The target is a CheY chemotaxis protein or CheY-like receiver domain from Algoriphagus, possibly one domain of a larger protein.

Target sequence: MQILLIEDDLLEQARFSQTLALLHFEIIIIHAEDGQEALDILTTAKTLPNLILLDLNMPRLNGIEFLKKIRTMPNLKLIPVVVFSTSTNLSDINSCYELGIASFIQKPFDHKLYKETVKSLINYWSIRTLHTITPK

Starting nanobody, numbered sequentially along the chain: QVQLVESGGGLVQPGGSLRLSCAASGFTFSDYVMYWVRQAPGKGPEWLSHMKPDSDSKKYTDSVKGRFTISRDNAKNTLYLQMNSLKPDDTAVYYCVAFKRGINSKLYWGQGTQVTVSS

Modelled complex:
């Protein structure tokens, strides 16, 4: 399983990667710091990710703008997106669901709860029947 | 083959200062985000500070902001942590961590150096 993690905070990128290692998951993680870098990866990749994990607060092409963009692109619009963010803004949550996200998960601050949340997320997406994504 | 070796730890009185060094080898140091992480006995790791490869972007956790300064010398493949105004709560093993973004990214950890703040 291959995940694109879109997260501008390098500490959070490292935290996620460390948590996967502690859980002994064999997940390929691709990192992007903003929506534009994520688009560049997605439009040039030979193999598309099975899942996108998206943080909403980013300095360039923010999470909602990124969502709007990929939903207009036939080869990218079917990739499931899970928002994984500290945000609790109800307007942002509603906007993301209108843009067809699979789920909105609030990122826990507690280390133990964070690990259990990541474990649940990976286990769920590992057993789902995913749409076959054929690059262009 | 990747090695991260911390040094400069030791015993220091409250209010004192220490400078930690991390010597890196076995990878292209200038491509990596570098972190300082500490772990006190019986506690989880605390991620204190990091720097991007270009050394202009620095971030700190609130518990050390204003007291600790991260720096790197890409020519010497060395990461530093200047620690001032040390408190007993700063007592921990301090680790250097390297992280390169991209496909199949990995975290590399040093062996750690002990810092003890006690009178």
């Amino acid at each position: 399983m291959q995940i694109l993690l879109i997260e501008d905070d390098l500490l959070e990128q490292a935290r996620f990667s460390q948590t996967l290692a502690l859980l002994h998951f064999e997940i390929i993680i691709i990192h992007a710091e903003d929506g534009q870098e994520a688009l560049d990866i997605l439009t040039t990749a030979k193999t598309l990710p099975n899942l996108i994990l998206l943080d909403l607060n980013m300095p360039r092409l923010n999470g909602i703008e990124f969502l709007k963009k990929i939903r207009t692109m036939p080869n990218l619009k079917l990739i499931p997106v899970v928002v994984f963010s500290t945000s609790t803004n109800l307007s942002d949550i509603n906007s993301c669901y209108e843009l067809g996200i699979a789920s909105f998960i609030q990122k826990p601050f507690d280390h133990k709860l964070y690990k259990e949340t990541v474990k649940s997320l990976i286990n769920y997406w590992s057993i789902r029947t995913l749409h076959t994504i054929t690059p262009k | 083959q990747v090695q991260l070796v911390e040094s400069g730890g030791g015993l220091v009185q409250p209010g004192g200062s220490l400078r930690l060094s991390c010597a890196a080898s076995g990878f292209t140091f200038s491509d990596y985000v570098m972190y300082w992480v500490r772990q006190a006995p019986g506690k989880g790791p605390e991620w204190l500070s990091h720097m991007k490869p270009d050394s202009d972007s620095k971030k700190y956790t609130d518990s050390v902001k204003g007291r600790f300064t991260i720096s790197r010398d890409n020519a010497k493949n060395t990461l530093y942590l200047q620690m001032n105004s040390l408190k007993p709560d700063d007592t921990a093993v301090y680790y250097c961590v390297a992280f390169k973004r991209g496909i199949n990214s990995k975290l590399y950890w040093g062996q750690g150096t002990q810092v003890t703040v006690s009178s």

All structures and outcomes here are computed, and each effect comes from comparing predicted interfaces rather than from measurement.

## Trial 1: N104G

If you make N104G in this binder, predicted binding stays about the same. In CDR3, N104 only grazes target strand residues I28 and I29, and glycine still grazes I29. The side chain seems to contribute little here, and the starting design remains the parent sequence.

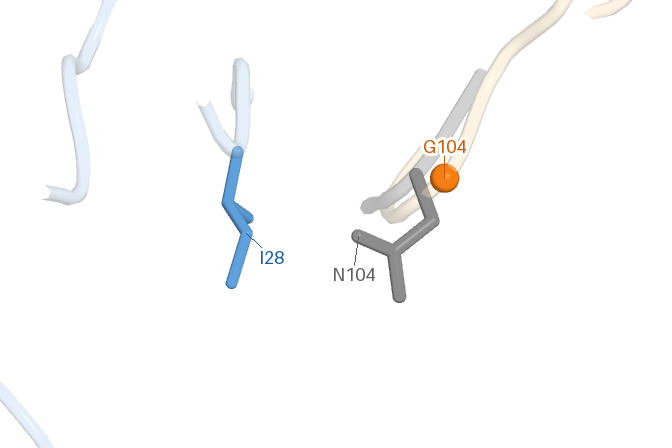
N104G beside target I28, with the old side chain in gray, the new one in orange and target residues in blue. Here and below, any dashes link polar atoms that lie close in one sampled model; the text follows the consensus of the predictions, so the two can differ.

## Trial 2: S105L

The takeaway for S105L is that predicted binding deteriorates sharply. In CDR3, S105 hydrogen-bonds to target H31. Leucine is bulkier and has no hydroxyl, which may explain why the variant cannot be placed reliably on the target.

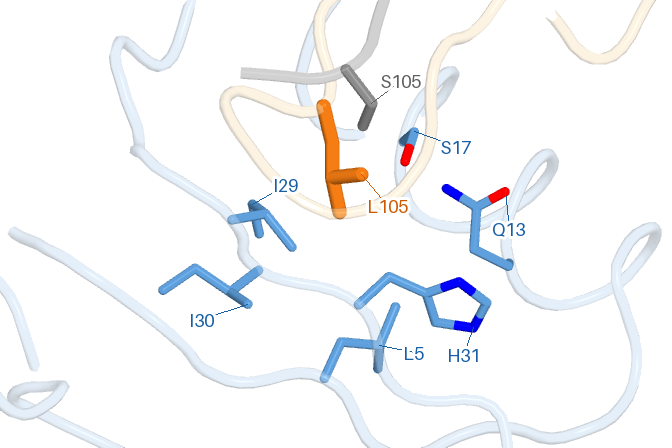
S105L with target residues including I29, I30 and H31.

## Trial 3: Y35N/L107Y

The Y35N/L107Y variant is predicted to bind much worse. Y35 in CDR1 hydrogen-bonds to the target's L10 backbone and rests against L10 and A14, while L107 in CDR3 covers helix residues A14, S17 and Q18. Asparagine may be too short and tyrosine too large, but the binding mode becomes uncertain and their effects cannot be separated.

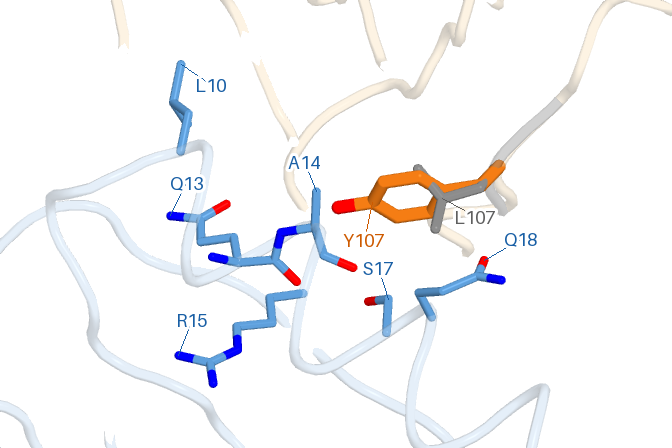
L107Y, laid onto the parent pose, with target residues including A14, S17 and Q18.

## Trial 4: Y35F/F99P

With Y35F/F99P, predicted binding drops steeply. The binder loses the hydroxyl that bonds to target L10, along with the CDR3 ring that lies against target Q13, A14 and H31. Proline also restricts the backbone. No dependable complex emerges, and either mutation could be responsible.

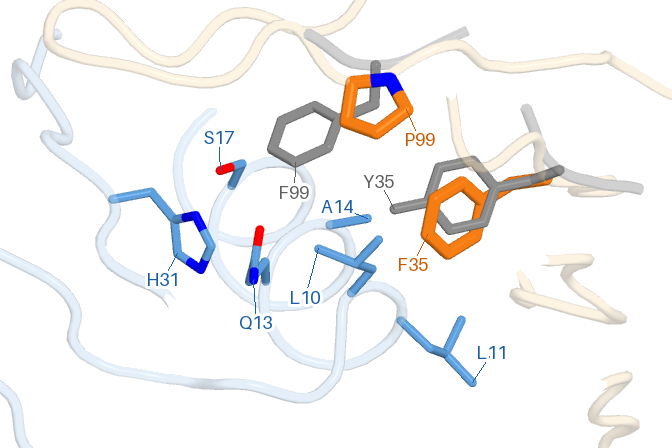
Y35F/F99P with target L10, L11, Q13, A14, S17 and H31.

## Trial 5: H50G/N104S

For H50G/N104S, predicted binding improves. H50 in CDR2 presses against target L10, whereas glycine only skims L10 and L11. S104, like the asparagine before it, has little contact with the target strand.

The surrounding contacts rearrange. Binder Y35 and K59 gain target L11, and binder F99 trades Q13 for S17. Binder S105 loses its bond to H31, and L107 leaves A14. Removing the histidine may let the helix settle differently, although neither mutation can be credited alone. Both enter the parent sequence.

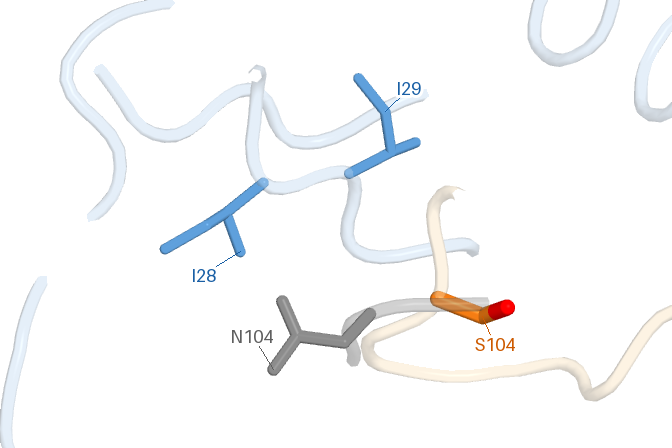
N104S beside target I28 and I29.

## Trial 6: Y35F

The Y35F variant is expected to bind the target worse. Without its hydroxyl, the ring cannot bond to the target's L10 backbone, and it moves from L10, L11 and A14 to A14 and Q18 as the pose shifts.

Binder K52 loses its salt bridge to target E33, and W47 leaves A14. New contacts, including binder P45 with target L22 and a K59 salt bridge to target E12, do not compensate. The hydroxyl appears to hold the binder in register.

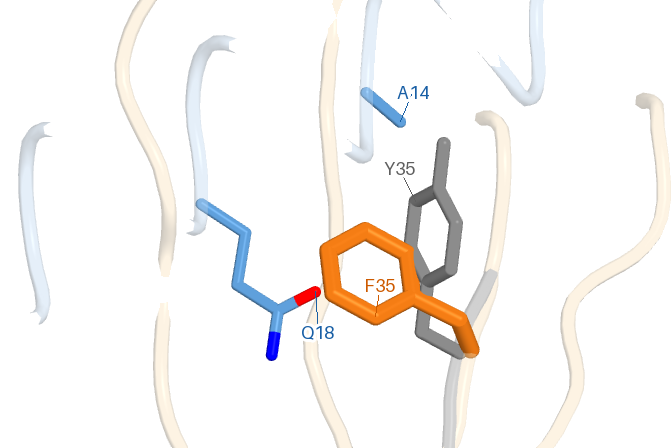
Y35F near target A14 and Q18, with the old binder laid onto the new pose.

## Trial 7: G50R/S105E

If you make G50R/S105E, predicted binding falls a long way. G50 lies close to target L10 and L11, and S105 now has no stable contact. Arginine may crowd those leucines with a large charged group, but the pose is too uncertain to separate this from any effect of the glutamate.

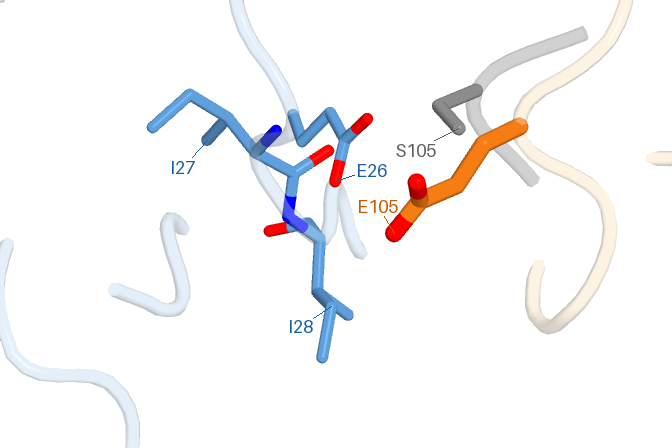
S105E, laid onto the parent pose, near target E26, I27 and I28.

## Trial 8: F99Y

The result for F99Y is that predicted binding holds steady. Tyrosine keeps the ring's packing against target S17 and H31 and adds hydrogen bonds to both. These may only repay the cost of taking the hydroxyl out of water. The parent sequence keeps F99.

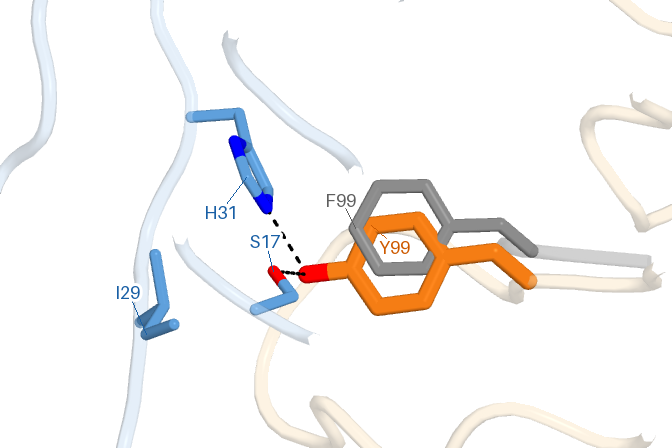
F99Y with target S17, I29 and H31.

## Trial 9: K52F/F99S

The K52F/F99S variant binds worse in the prediction. At CDR2 position 52, phenylalanine touches target L10 and E33 but cannot replace the lysine's salt bridge to E33. S99 loses the ring's contacts with target S17 and H31.

The binder also loses Y35's bond to L10 and R101's salt bridge to E33. Both the missing charge and the smaller side chain may contribute.

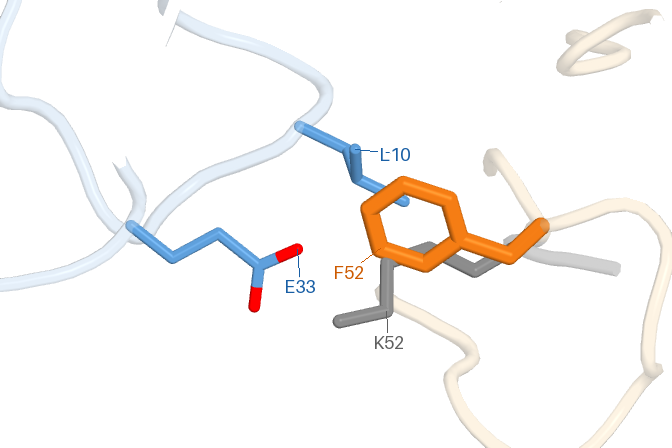
K52F beside target L10 and E33.

## Trial 10: R101P

Making R101P lowers predicted binding greatly. R101 in CDR3 forms salt bridges with target E33 and E37. Proline removes the charge facing this acidic patch and may distort the loop, and the variant finds no well-defined position on the target.

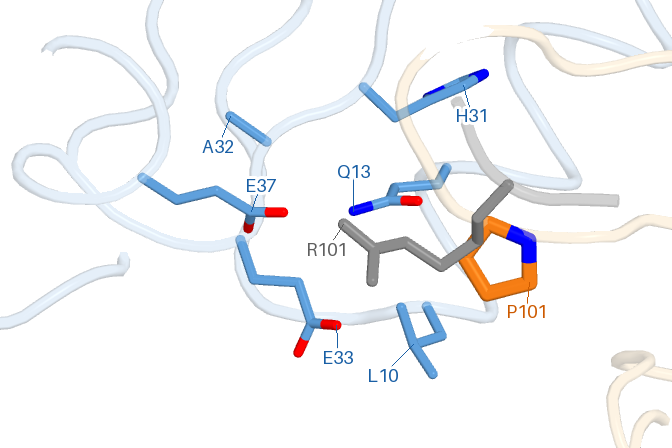
R101P with target residues including H31, E33 and E37.

## Trial 11: G102D

The takeaway for G102D is that predicted binding improves. G102 in CDR3 brushes target I29, I30 and H31, while aspartate makes no lasting contact. However, neighboring R101 gains a hydrogen bond to target Q13 and packing against E33. The benefit may be indirect, through the shape of the loop. D102 joins the parent sequence.

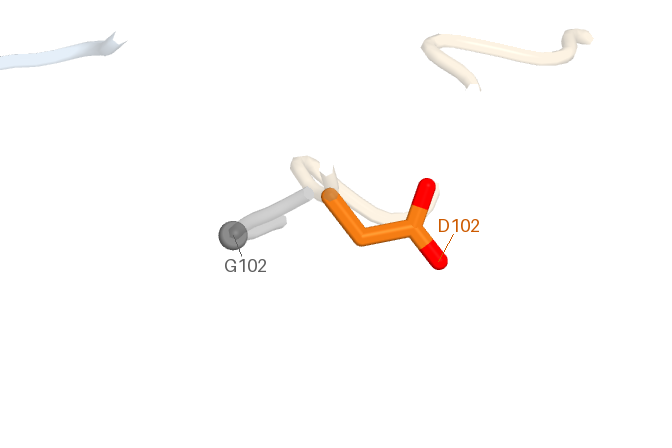
G102D, with the old binder laid onto the new pose and no target residue close enough to be drawn.

## Trial 12: Y35F/S57L

The Y35F/S57L variant is predicted to bind far worse. It again removes the hydrogen bond to the target's L10 backbone, and it enlarges a CDR2 serine that only just reaches L10. The complex is no longer modelled with confidence. Y35F is unfavorable alone in an earlier parent, so the leucine's share is unclear.

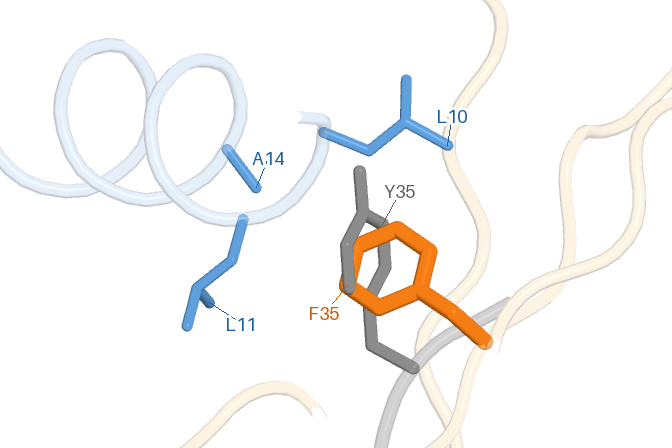
Y35F with target L10, L11 and A14.

## Trial 13: L107F

If you make L107F, predicted binding goes down. Phenylalanine keeps leucine's contacts with target S17 and Q18 and adds A14. However, binder F99 loses S17, and framework W109 loses its hydrogen bond to Q18. The larger ring probably displaces its neighbors along the helix.

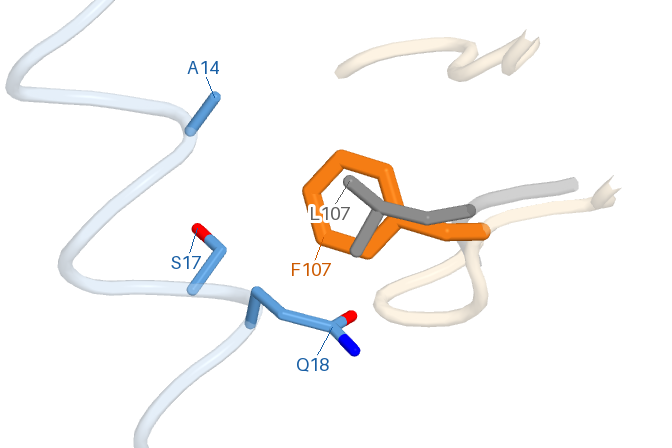
L107F against target A14, S17 and Q18.

## Trial 14: K59M

For K59M, predicted binding deteriorates greatly. K59 in CDR2 lies along target D9, L10 and L11 and forms a salt bridge with D9. Methionine still touches D9 and L10 but loses L11 and the bridge.

Binder W109 also loses its bond to target Q18, and a new contact between binder V33 and target L10 does not make up for these losses. The positive charge appears to matter as well as the chain's length.

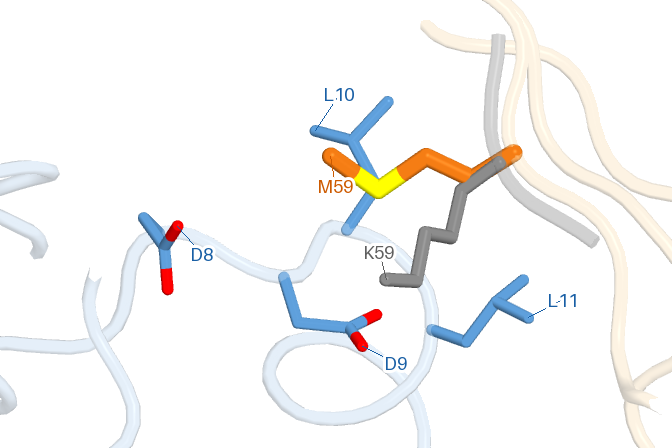
K59M with target D8, D9, L10 and L11.

## Trial 15: R101P

The R101P variant of the current parent is expected to bind much worse. Here R101 hydrogen-bonds to target Q13, contacts H31 and E33, and forms a salt bridge with E33. Proline retains none of this, and binder F99 loses target S17. As before, lost interactions and a constrained backbone are both plausible causes.

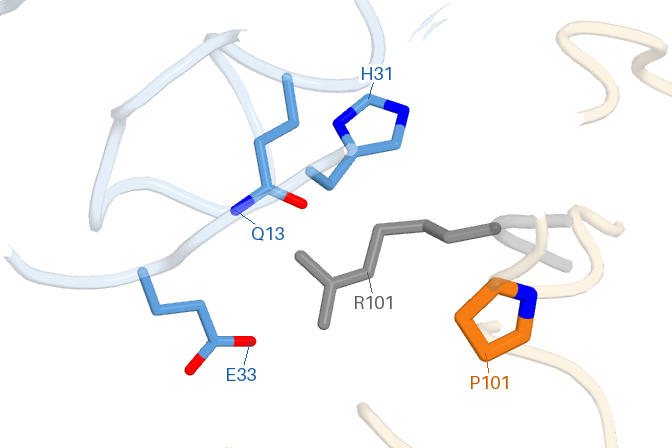
R101P with target Q13, H31 and E33.

## Trial 16: F99R

With F99R, predicted binding rises greatly. F99 rests only on target S17, whereas arginine hydrogen-bonds to Q13 and H31 and lies against H31. Binder D102 gains a backbone-to-backbone hydrogen bond with H31, although its carboxylate approaches the like charge of target E37. Binder K52 adds packing against E33, while R101 gives up its bond to Q13 and its packing on H31 and E33.

Tyrosine's hydrogen bonds brought no gain in an earlier parent, so arginine's advantage may lie in linking helix residue Q13 to strand residue H31 while the loop settles against the strand. R99 enters the parent sequence.

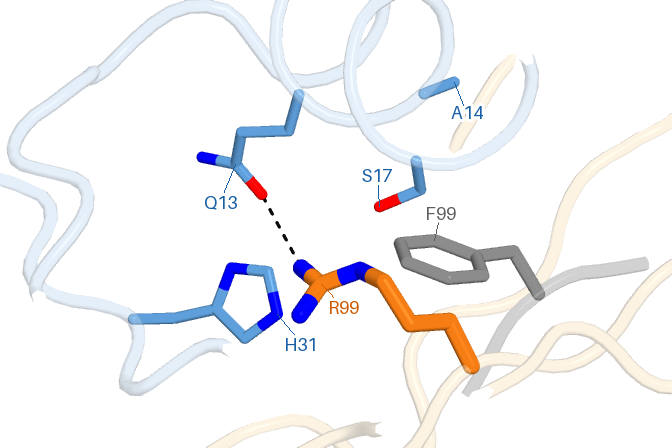
F99R with target Q13, A14, S17 and H31.

## Trial 17: S104N

The result for S104N is that predicted binding deteriorates. S104 now makes a backbone-to-backbone hydrogen bond with target I29 and also bonds to H31. Asparagine keeps both, so the contacts do not explain the loss. The parent sequence keeps serine.

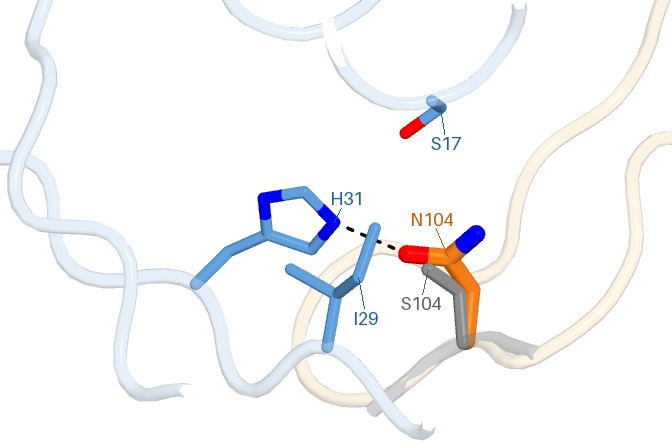
S104N with target S17, I29 and H31.

## Trial 18: G50R/I103V

The G50R/I103V variant is predicted to bind far worse. Arginine again occupies the space beside target L10 and L11, while valine shortens a CDR3 residue only loosely touching target I28 through H31. No reliable pose results. Both G50R variants behave this way, which suggests crowding, though neither isolates the mutation.

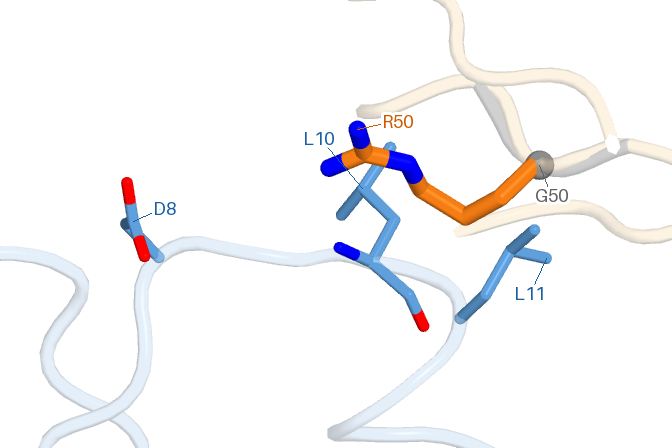
G50R, laid onto the parent pose, near target D8, L10 and L11.

## What the target wants from a binder

The best design carries H50G/F99R/G102D/N104S. Its interface is modelled with confidence, and its predicted binding is far better than that of the starting nanobody.

Final sequence: QVQLVESGGGLVQPGGSLRLSCAASGFTFSDYVMYWVRQAPGKGPEWLSGMKPDSDSKKYTDSVKGRFTISRDNAKNTLYLQMNSLKPDDTAVYYCVARKRDISSKLYWGQGTQVTVSS

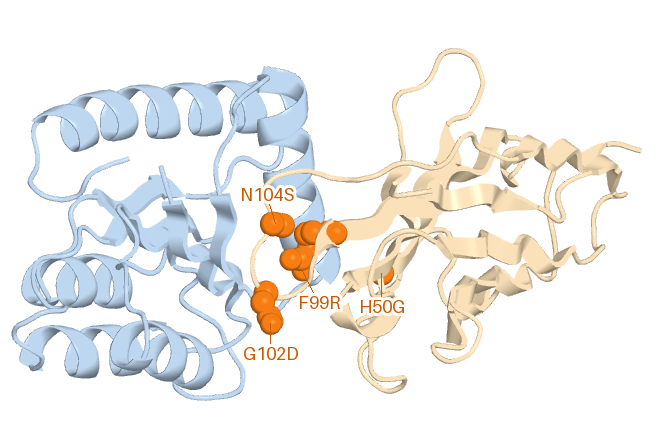
The final complex, with the target in pale blue, the binder in pale orange and side chains that differ from the start as orange spheres.

Along the target helix, the predictions favor tyrosine at binder position 35, with its ring against L10, L11 and A14 and its hydroxyl bonded to the L10 backbone. Binder W47 covers target A14 and Q18, and leucine suits position 107 better than phenylalanine against target S17 and Q18. Glycine at binder position 50 is favored, though only in combined mutations.

The target's acidic residues favor positive partners, with binder K59 pairing with D9 and K52 with E33. The evidence is more direct for K59, which is mutated alone. In CDR3, the predictions favor arginine at 99 to link target Q13 and H31. They also favor aspartate at 102, despite nearby target E37, and serine at 104. The backbones of these two residues bond to target H31 and I29, respectively.

The predictions argue against removing the Y35 hydroxyl or the K59 charge, putting proline at 101 or leucine at 105, and probably placing arginine at 50. Added contacts alone are a poor guide, since a mutation's effect on its neighbors can matter as much as what it touches.